# Pairing an antibody Fv with a Zn-ribbon OB-fold protein

The site on this target, a Zn-ribbon domain-containing OB-fold protein from Euryarchaeota, posed a problem of mixed chemistry. Its strands and loops set flexible lysines among acidic groups, cysteines and a few hydrophobic side chains, and a binder had to accommodate them all. Every structure and binding effect described here was computed, not measured.

Target sequence: MITYNEFMKNLESGDFLVLKCKKCGTLNLPPKALCQECFDSELECIKIKNKGKILSYTTIHVPSTKFKDRAPYTSAIVELEGGIKITGIVLTDPEVGKKVRIETENGAIVFR

Starting Fv: VH: QVQLQESGPGLVAPSQSLSITCTVSGFSLTHHGVNWVRQPPGKGLEWLGMIATDGSSGYNSALKSRLSISKDNSKSQVFLKMNSLHTDDTARYYCARDLIGYIYYWGQGTTLTVSS VL: DIVLTQSPASLSASVGETVTITCRASGNVNKRLAWYQQKQGKSPQLLVYYASYLADGVPSRFSGSGSGTQYSLKINSLQPEDFGSYYCQHSYGLTSTFGGGTKLEIK

Modelled complex:
């Protein structure tokens, strides 16, 4: 079992660890006790590429303030190897189909 | 850089046992599984089996009674053992890193000849 | 056990032609199918995974398609480096199988 905190710490060190079902081969994001496809409990930890493509995105504007030194931010859903989807903040110009790297920044998942 | 290197005996007699070692570098056996694949001279690829990151294994059902795959994570080694060899087992044997059931990185392979 | 049947077993084609190789599965493999290229004397190389995703570094003239039991690898505008053998592969959990292969020779 990989907890969410362990998942994030591993990702910080460059290891994108997910759970492969030993019965059907479906990939599952931690934390999971059961395969999302077949509900089997025999999951193995594997490493996948820190790369994916943007499926969709939304730009979120924050109200301007006197101390505005932050840009609007973009949240995206990114598709990874094996069809897994993950949400994070896009740090590059967004475009559907754009290939991005998955990284962490200040405890959050980011896409560059 | 990811590398896999097979090392085996080269020549063995029929009815004996085979042991091939796959030494890996550039990745951890706790992060990636390893497949074994063989190819007889002039013929196609035949999957033999794999070992998962947690040490569990899967085998080609036609060969299962003769095969055993194990590993030593600390030595970065995977072991293929096959009993009761016959001349049809003559082939090039590959180890290869698993990627979600597909094989991205292959070793160079090592040749086994089964002959009296 | 899933059996993969490739066709044709061999073919000849000229540089610049487009060819298609097929892989038929004995049961639904739900796009869990890969394609490999093997040049004579070399280890196999992954071309396509999950039926249609190109592996890193694979030229865009290669494409995979299919669903259910029927899958294809298409090679547009053949180059001299494309001749060799091609294999399909299915994996499920901890098991896997290869098709019998297709030998592509230059005319």
């Amino acid at each position: 079992m990989i907890t969410y905190n362990e998942f994030m710490k591993n990702l910080e060190s460059g290891d994108f660890l997910v759970l492969k079902c030993k019965k059907c081969g479906t990939l599952n994001l931690p934390p999971k006790a059961l395969c999302q496809e077949c509900f089997d409990s025999e999951l193995e930890c594997i490493k996948i590429k820190n790369k994916g493509k943007i499926l969709s995105y939304t730009t979120i504007h924050v109200p301007s303030t006197k101390f505005k030194d932050r840009a609007p931010y973009t949240s995206a859903i990114v598709e990874l190897e094996g069809g897994i989807k993950i949400t994070g903040i896009v740090l590059t110009d967004p475009e559907v189909g754009k290939k991005v790297r998955i990284e962490t920044e200040n405890g959050a998942i980011v896409f560059r | 850089q990811v590398q896999l290197q097979e090392s085996g005996p080269g020549l063995v007699a029929p009815s004996q046992s085979l042991s091939i070692t796959c030494t890996v570098s550039g990745f951890s056996l706790t992060h990636h599984g390893v497949n074994w694949v063989r190819q007889p001279p002039g013929k196609g690829l035949e999957w033999l089996g794999m070992i998962a990151t947690d040490g569990s294994s899967g085998y080609n059902s036609a060969l299962k009674s003769r095969l055993s795959i194990s590993k030593d994570n600390s030595k970065s080694q995977v072991f293929l053992k096959m009993n009761s060899l016959h001349t049809d087992d003559t082939a090039r044997y590959y180890c290869a890193r698993d990627l979600i059931g597909y094989i991205y990185y292959w070793g160079q392979g090592t040749t086994l000849t089964v002959s009296s | 056990d899933i059996v993969l049947t490739q066709s044709p077993a061999s073919l000849s084609a000229s540089v610049g032609e487009t060819v298609t190789i097929t892989c038929r599965a004995s049961g639904n493999v739900n796009k869990r199918l890969a394609w490999y290229q093997q040049k004579q004397g070399k280890s196999p190389q992954l071309l396509v995974y999950y039926a249609s995703y190109l592996a890193d570094g694979v030229p865009s003239r290669f494409s995979g398609s299919g669903s259910g039991t029927q899958y294809s690898l298409k090679i547009n505008s053949l180059q001299p480096e494309d001749f060799g053998s091609y294999y399909c592969q299915h994996s499920y959990g901890l098991t896997s199988t290869f098709g019998g292969g297709t030998k592509l020779e230059i005319k």

Numbering runs sequentially along each chain. Binder residues carry a VH or VL label, and unlabelled residues belong to the target. Each trial was compared with the baseline, the best design up to that point.

## 1. VH D54Y

With VH D54Y applied, predicted binding went down. The aspartate in CDR-H2 had lain against K22 and formed a salt bridge with it. Tyrosine could not supply that charge, a plausible cause of the decline, although the variant could not be placed reliably on the target.

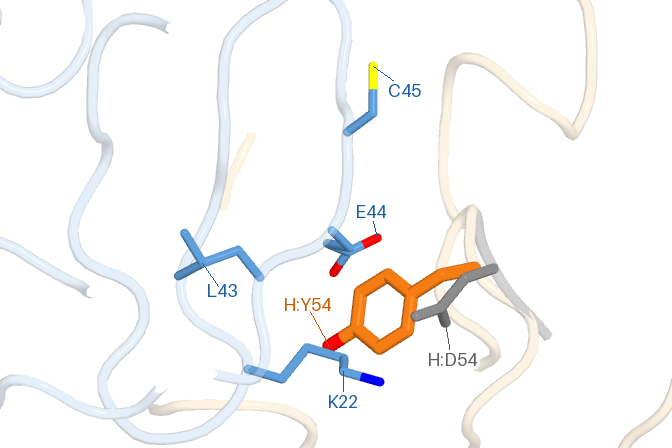
VH D54Y overlaid on the earlier pose near K22 and E44, with the old side chain gray, the new one orange and target residues blue. Dashes in these pictures mark polar contacts in a single prediction; the text follows the consensus of the predictions, so the two can differ.

## 2. VH Y104Q and VL R32Y

Once VH Y104Q and VL R32Y were introduced, the modelled interaction weakened. VH Y104 in CDR-H3 had made no consistent target contact, and VL R32 in CDR-L1 had only grazed C24 and G25. The variant's placement was uncertain, and those sparse contacts did not explain the loss.

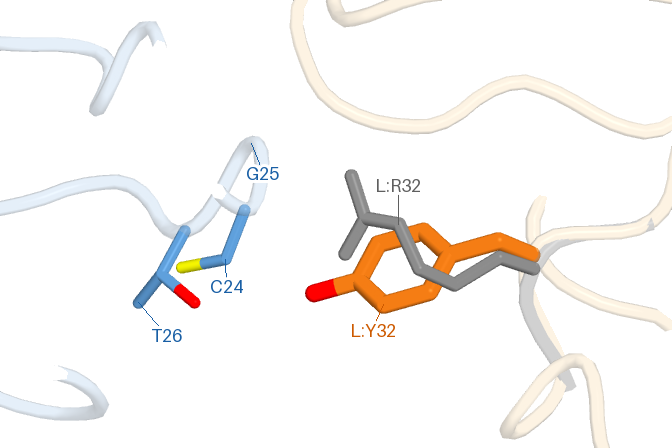
VL R32Y overlaid on the earlier pose beside C24, G25 and T26.

## 3. VH H31F and VL Y92R

Bearing VH H31F and VL Y92R, the binder was predicted to bind more strongly. In CDR-H1, phenylalanine rested against L17 and K47 as histidine had, keeping the backbone hydrogen bond to K47. In CDR-L3, arginine took over tyrosine's contact with C24.

A less polar ring may have suited the leucine and the lysine's hydrocarbon stem, but neither swap was tested alone. Both entered the baseline.

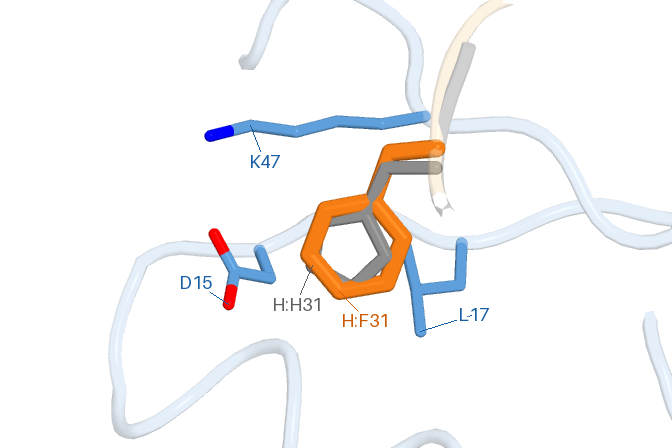
VH H31F beside D15, L17 and K47.

## 4. VL Y53S

When VL Y53S was applied, expected binding stayed about the same. The CDR-L2 tyrosine had hydrogen-bonded to E79, whereas serine made no lasting contact. VL R32 also lost its packing and hydrogen bond with G25. These contacts apparently contributed little on balance, and the baseline stood.

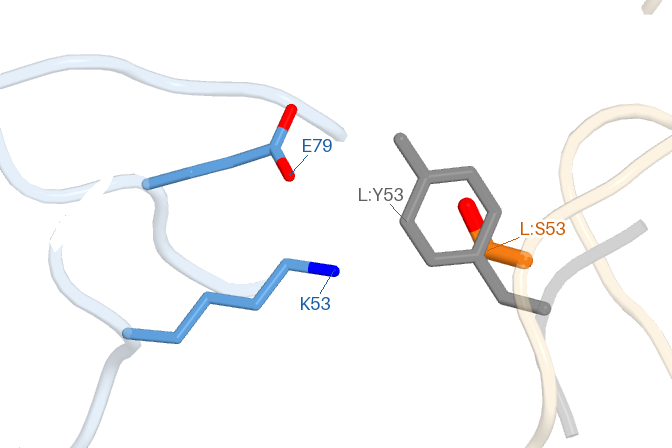
VL Y53S near K53 and E79.

## 5. VH D54Q and VH L99H

The pairing of VH D54Q with VH L99H lowered predicted affinity. Glutamine settled against E44, giving up the salt bridge to K22. In CDR-H3, leucine had only brushed K47 and E81, while histidine leaned on E81 and hydrogen-bonded to it. The new contacts may have failed to repay the lost charge pair, though the two effects could not be separated.

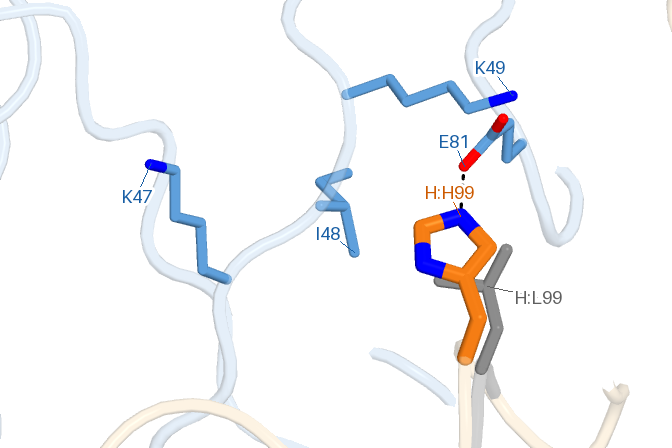
VH L99H among K47, I48, K49 and E81.

## 6. VH D54R

With VH D54R in place, computed binding fell sharply. No dependable bound structure emerged, but the swap put a positive charge where aspartate had paired with K22, making repulsion likely. Together with the tyrosine and glutamine results, this suggested that the position needed its negative charge.

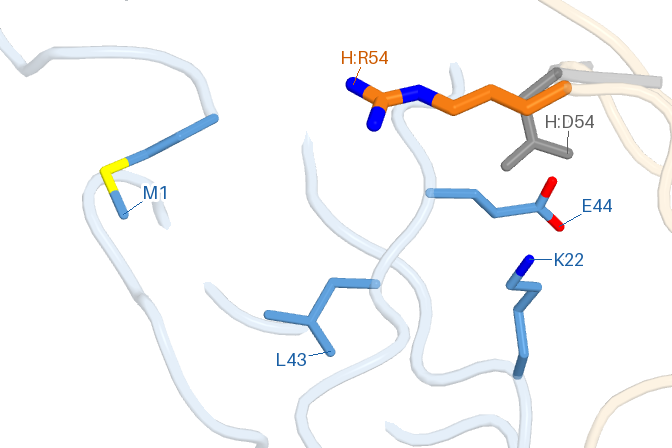
VH D54R near K22, L43 and E44.

## 7. VL R32Y and VL Y53K

Once VL R32Y and VL Y53K were made, the predicted interaction became far weaker, and its geometry was unresolved. In this baseline, VL R32 lay against G25 and hydrogen-bonded to its backbone and to T26, while VL Y53 bonded to E79.

Serine had already shown the E79 bond to be dispensable. Losing the arginine's hydrogen-bond donors, adding a positive charge near K53, or both could have been responsible.

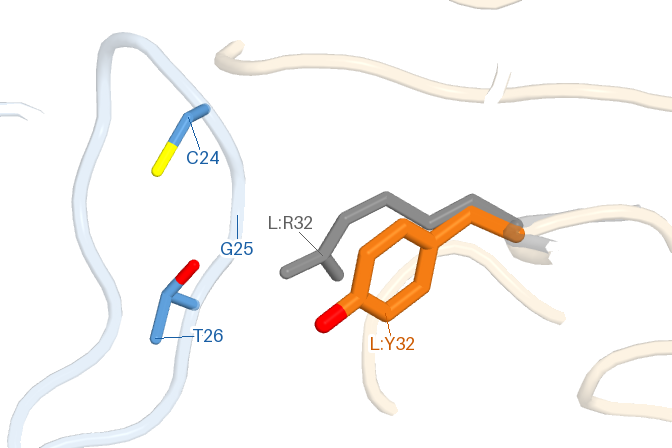
VL R32Y overlaid on the earlier pose next to C24, G25 and T26.

## 8. VH F31Y

Carrying VH F31Y, the binder held the target with essentially unchanged predicted strength. Tyrosine preserved the packing with L17 and K47 and the backbone bond to K47, and it also reached C45. Either ring appeared to serve this patch, and the baseline kept phenylalanine.

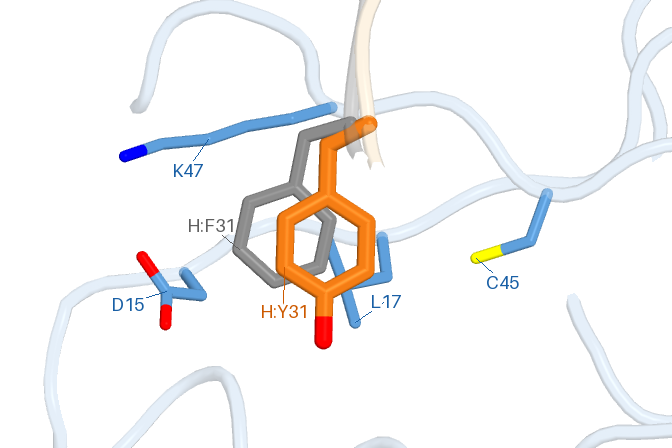
VH F31Y among D15, L17, C45 and K47.

## 9. VH S56W

When VH S56W was applied, modelled binding weakened greatly. The CDR-H2 serine had hydrogen-bonded to K22, alongside the salt bridge from VH D54. Tryptophan removed that hydroxyl and may have crowded the lysine, although the variant's position on the target remained doubtful.

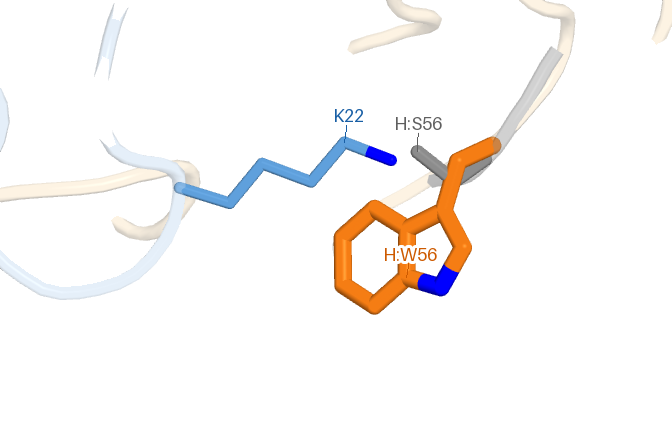
VH S56W beside K22.

## 10. VL Y53E

Relative to the baseline, VL Y53E raised predicted affinity. Glutamate gave up tyrosine's hydrogen bond to E79 and came just within reach of K53, while VL R32 stopped resting against G25.

Since serine had brought no gain, removing the ring seemed insufficient to explain this one. Attraction to the nearby lysine was a likelier reason, despite the light contact. The swap was carried forward.

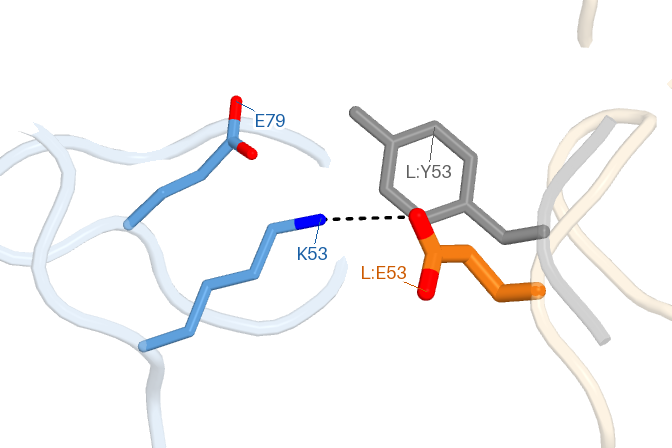
VL Y53E near K53 and E79.

## 11. VL Y49R

With VL Y49R applied, expected binding dropped steeply, and no trustworthy placement was found. This framework tyrosine had only skimmed E81, too little contact to explain the result. Arginine might have disturbed the support for neighbouring loops or been unwelcome near a lysine-rich surface.

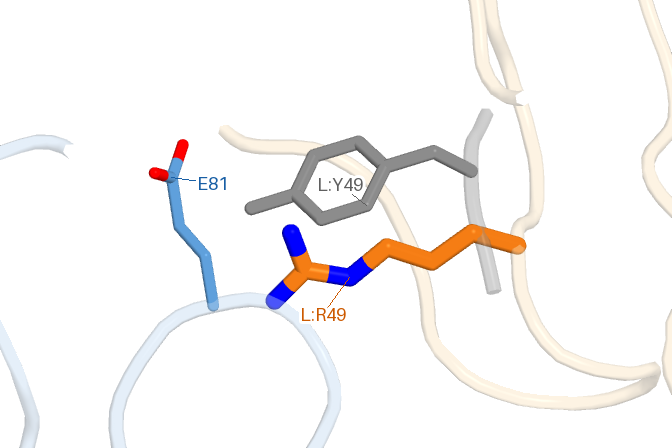
VL Y49R beside E81.

## 12. VH S56V, VL R32V and VL R92V

Once VH S56V, VL R32V and VL R92V were introduced, the computed interaction weakened severely. VH S56 had hydrogen-bonded to K22 and VL R32 to T26, while VL R92 had lain against C24. Valine's short, nonpolar side chain could make neither bond and lacked arginine's reach. With three swaps and an uncertain structure, no single one could be blamed.

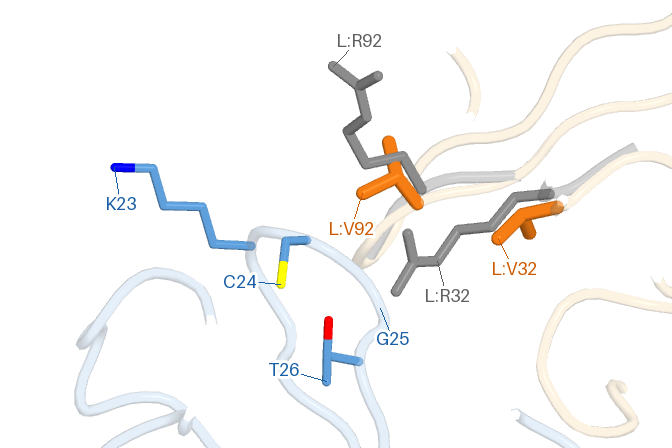
VL R32V and VL R92V overlaid on the earlier pose along K23, C24, G25 and T26.

## 13. VH Y102W, VL D56E and VL L94Y

Bearing VH Y102W, VL D56E and VL L94Y, the binder was expected to bind far less strongly. VH Y102 in CDR-H3 had lacked a regular target contact, and VL D56 in CDR-L2 had formed a salt bridge with K49. VL L94 in CDR-L3 had nestled against K22, sharing a backbone hydrogen bond with it.

All three swaps enlarged a side chain, so crowding was possible, but the variant gave no reliable structure in which to check.

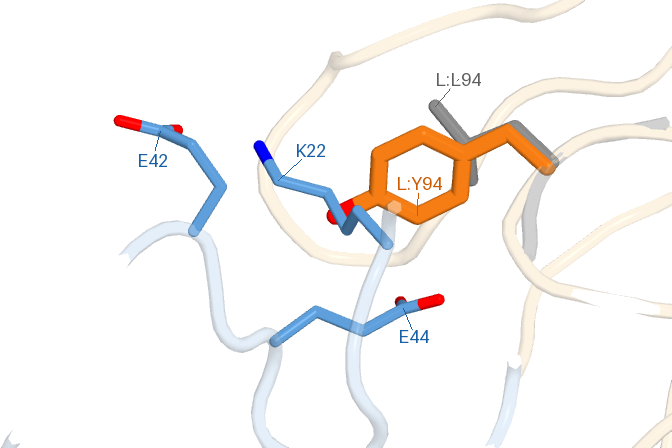
VL L94Y overlaid on the earlier pose near K22, E42 and E44.

## 14. VH I100T, VH Y102G and VL L94F

When VH I100T, VH Y102G and VL L94F were applied, predicted binding weakened drastically and the arrangement became unclear. VH I100 in CDR-H3 had sat against L27 and E81, and threonine offered less hydrophobic surface. Glycine may have loosened that loop, even though VH Y102 had no stable target contact. Phenylalanine put another ring where VL L94 had fitted against K22. Any of these could have contributed.

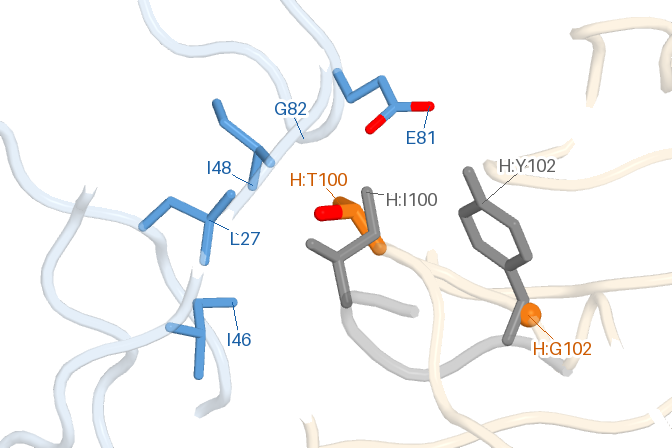
VH I100T and VH Y102G overlaid on the earlier pose near L27, I46, I48 and E81.

## 15. VH Y104E, VL A51L and VL A55N

The combination of VH Y104E, VL A51L and VL A55N raised modelled affinity. VH Y104 had not engaged the target, but glutamate formed a salt bridge with K49, while VL D56 lost its own bridge to that lysine. Neither CDR-L2 position held a consistent target contact before or after its swap.

K49 may have found a better-placed partner, though indirect effects of the VL swaps could not be excluded. All three joined the baseline.

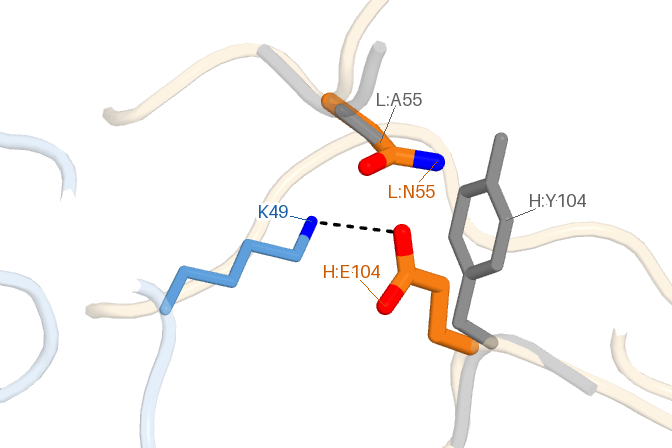
VH Y104E and VL A55N near K49.

## 16. VH A52Y

With VH A52Y applied, predicted binding went down by a wide margin. The CDR-H2 alanine had made only glancing contact with E44. Tyrosine pressed against that residue, but VH H32 lost its packing with K47. The ring may have been too large, shifting the neighbouring loop off the target.

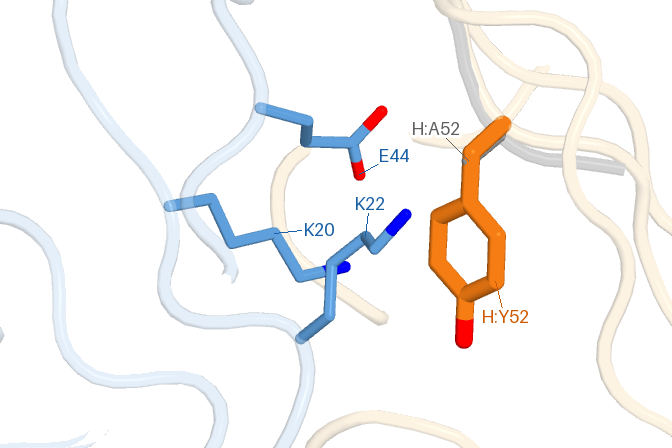
VH A52Y among K20, K22 and E44.

## 17. VL R32H, VL E53K and VL G93D

Once VL R32H, VL E53K and VL G93D were introduced, the expected interaction became much weaker, with no credible placement. VL R32 had hydrogen-bonded to T26 and the C24 backbone, which the shorter histidine might not reach. VL E53 had by now formed a salt bridge with K53, and lysine reversed its charge. VL G93 in CDR-L3 had lain lightly along K20 through G25, perhaps leaving no room for a side chain. The individual costs remained unknown.

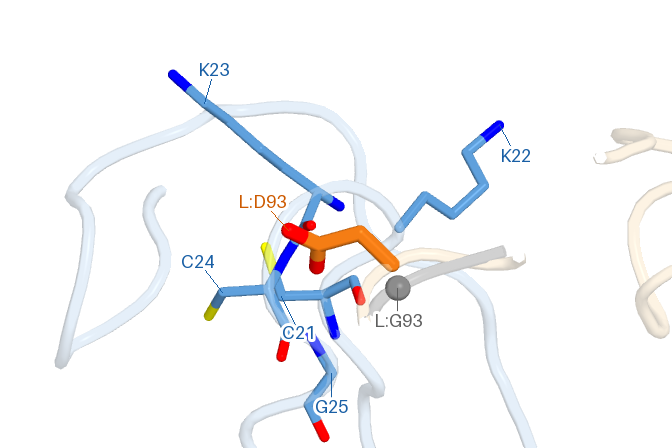
VL G93D overlaid on the earlier pose along C21, K22, K23, C24 and G25.

## What the target asked of a binder

The best design came from trial 15 and carried VH H31F and Y104E with VL A51L, Y53E, A55N and Y92R. Its predicted binding was far better than the starting design's, with moderate confidence in the modelled interface.

Final Fv: VH: QVQLQESGPGLVAPSQSLSITCTVSGFSLTFHGVNWVRQPPGKGLEWLGMIATDGSSGYNSALKSRLSISKDNSKSQVFLKMNSLHTDDTARYYCARDLIGYIEYWGQGTTLTVSS VL: DIVLTQSPASLSASVGETVTITCRASGNVNKRLAWYQQKQGKSPQLLVYYLSELNDGVPSRFSGSGSGTQYSLKINSLQPEDFGSYYCQHSRGLTSTFGGGTKLEIK

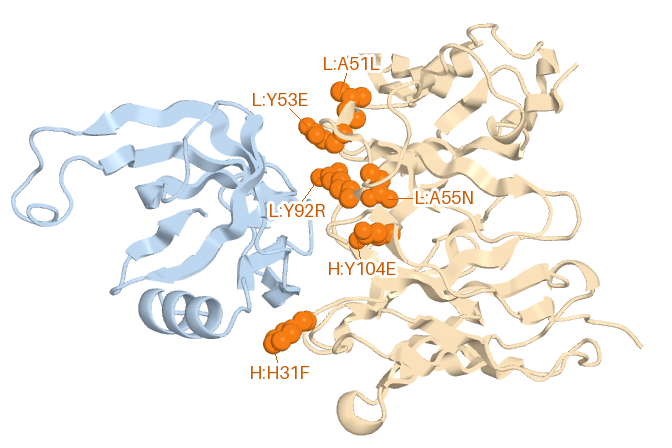
The whole final complex, with the target pale blue, the binder pale orange and side chains that differ from the start as orange spheres.

The predictions favored acidic partners for the target's lysines: VH D54 for K22, VL E53 for K53, VH E104 for K49 and VH D98 for K20. Single swaps supported the first two, whereas VH E104 arrived in a group and VH D98 was never varied. Small polar residues completed this network, with VH S56 bonding to K22 and the untested VH T53 to E44 and the C45 backbone.

Around those charges, the favored designs placed phenylalanine or tyrosine at VH 31 against L17 and K47, VH I100 against L27 and E81, and VL L94 against K22. VL R32 donated hydrogen bonds to C24 and T26, and VL R92 lay against C24. The evidence for retaining these last four residues came only from combined swaps.

The predictions argued against removing or reversing the charge at VH 54, putting large rings at VH 52 or VH 56, and placing arginine at VL 49. Lysine at VL 53 was also suspect, though never tested alone. Overall, they favored matching the lysines with acids while keeping the residues near K22 and E44 compact.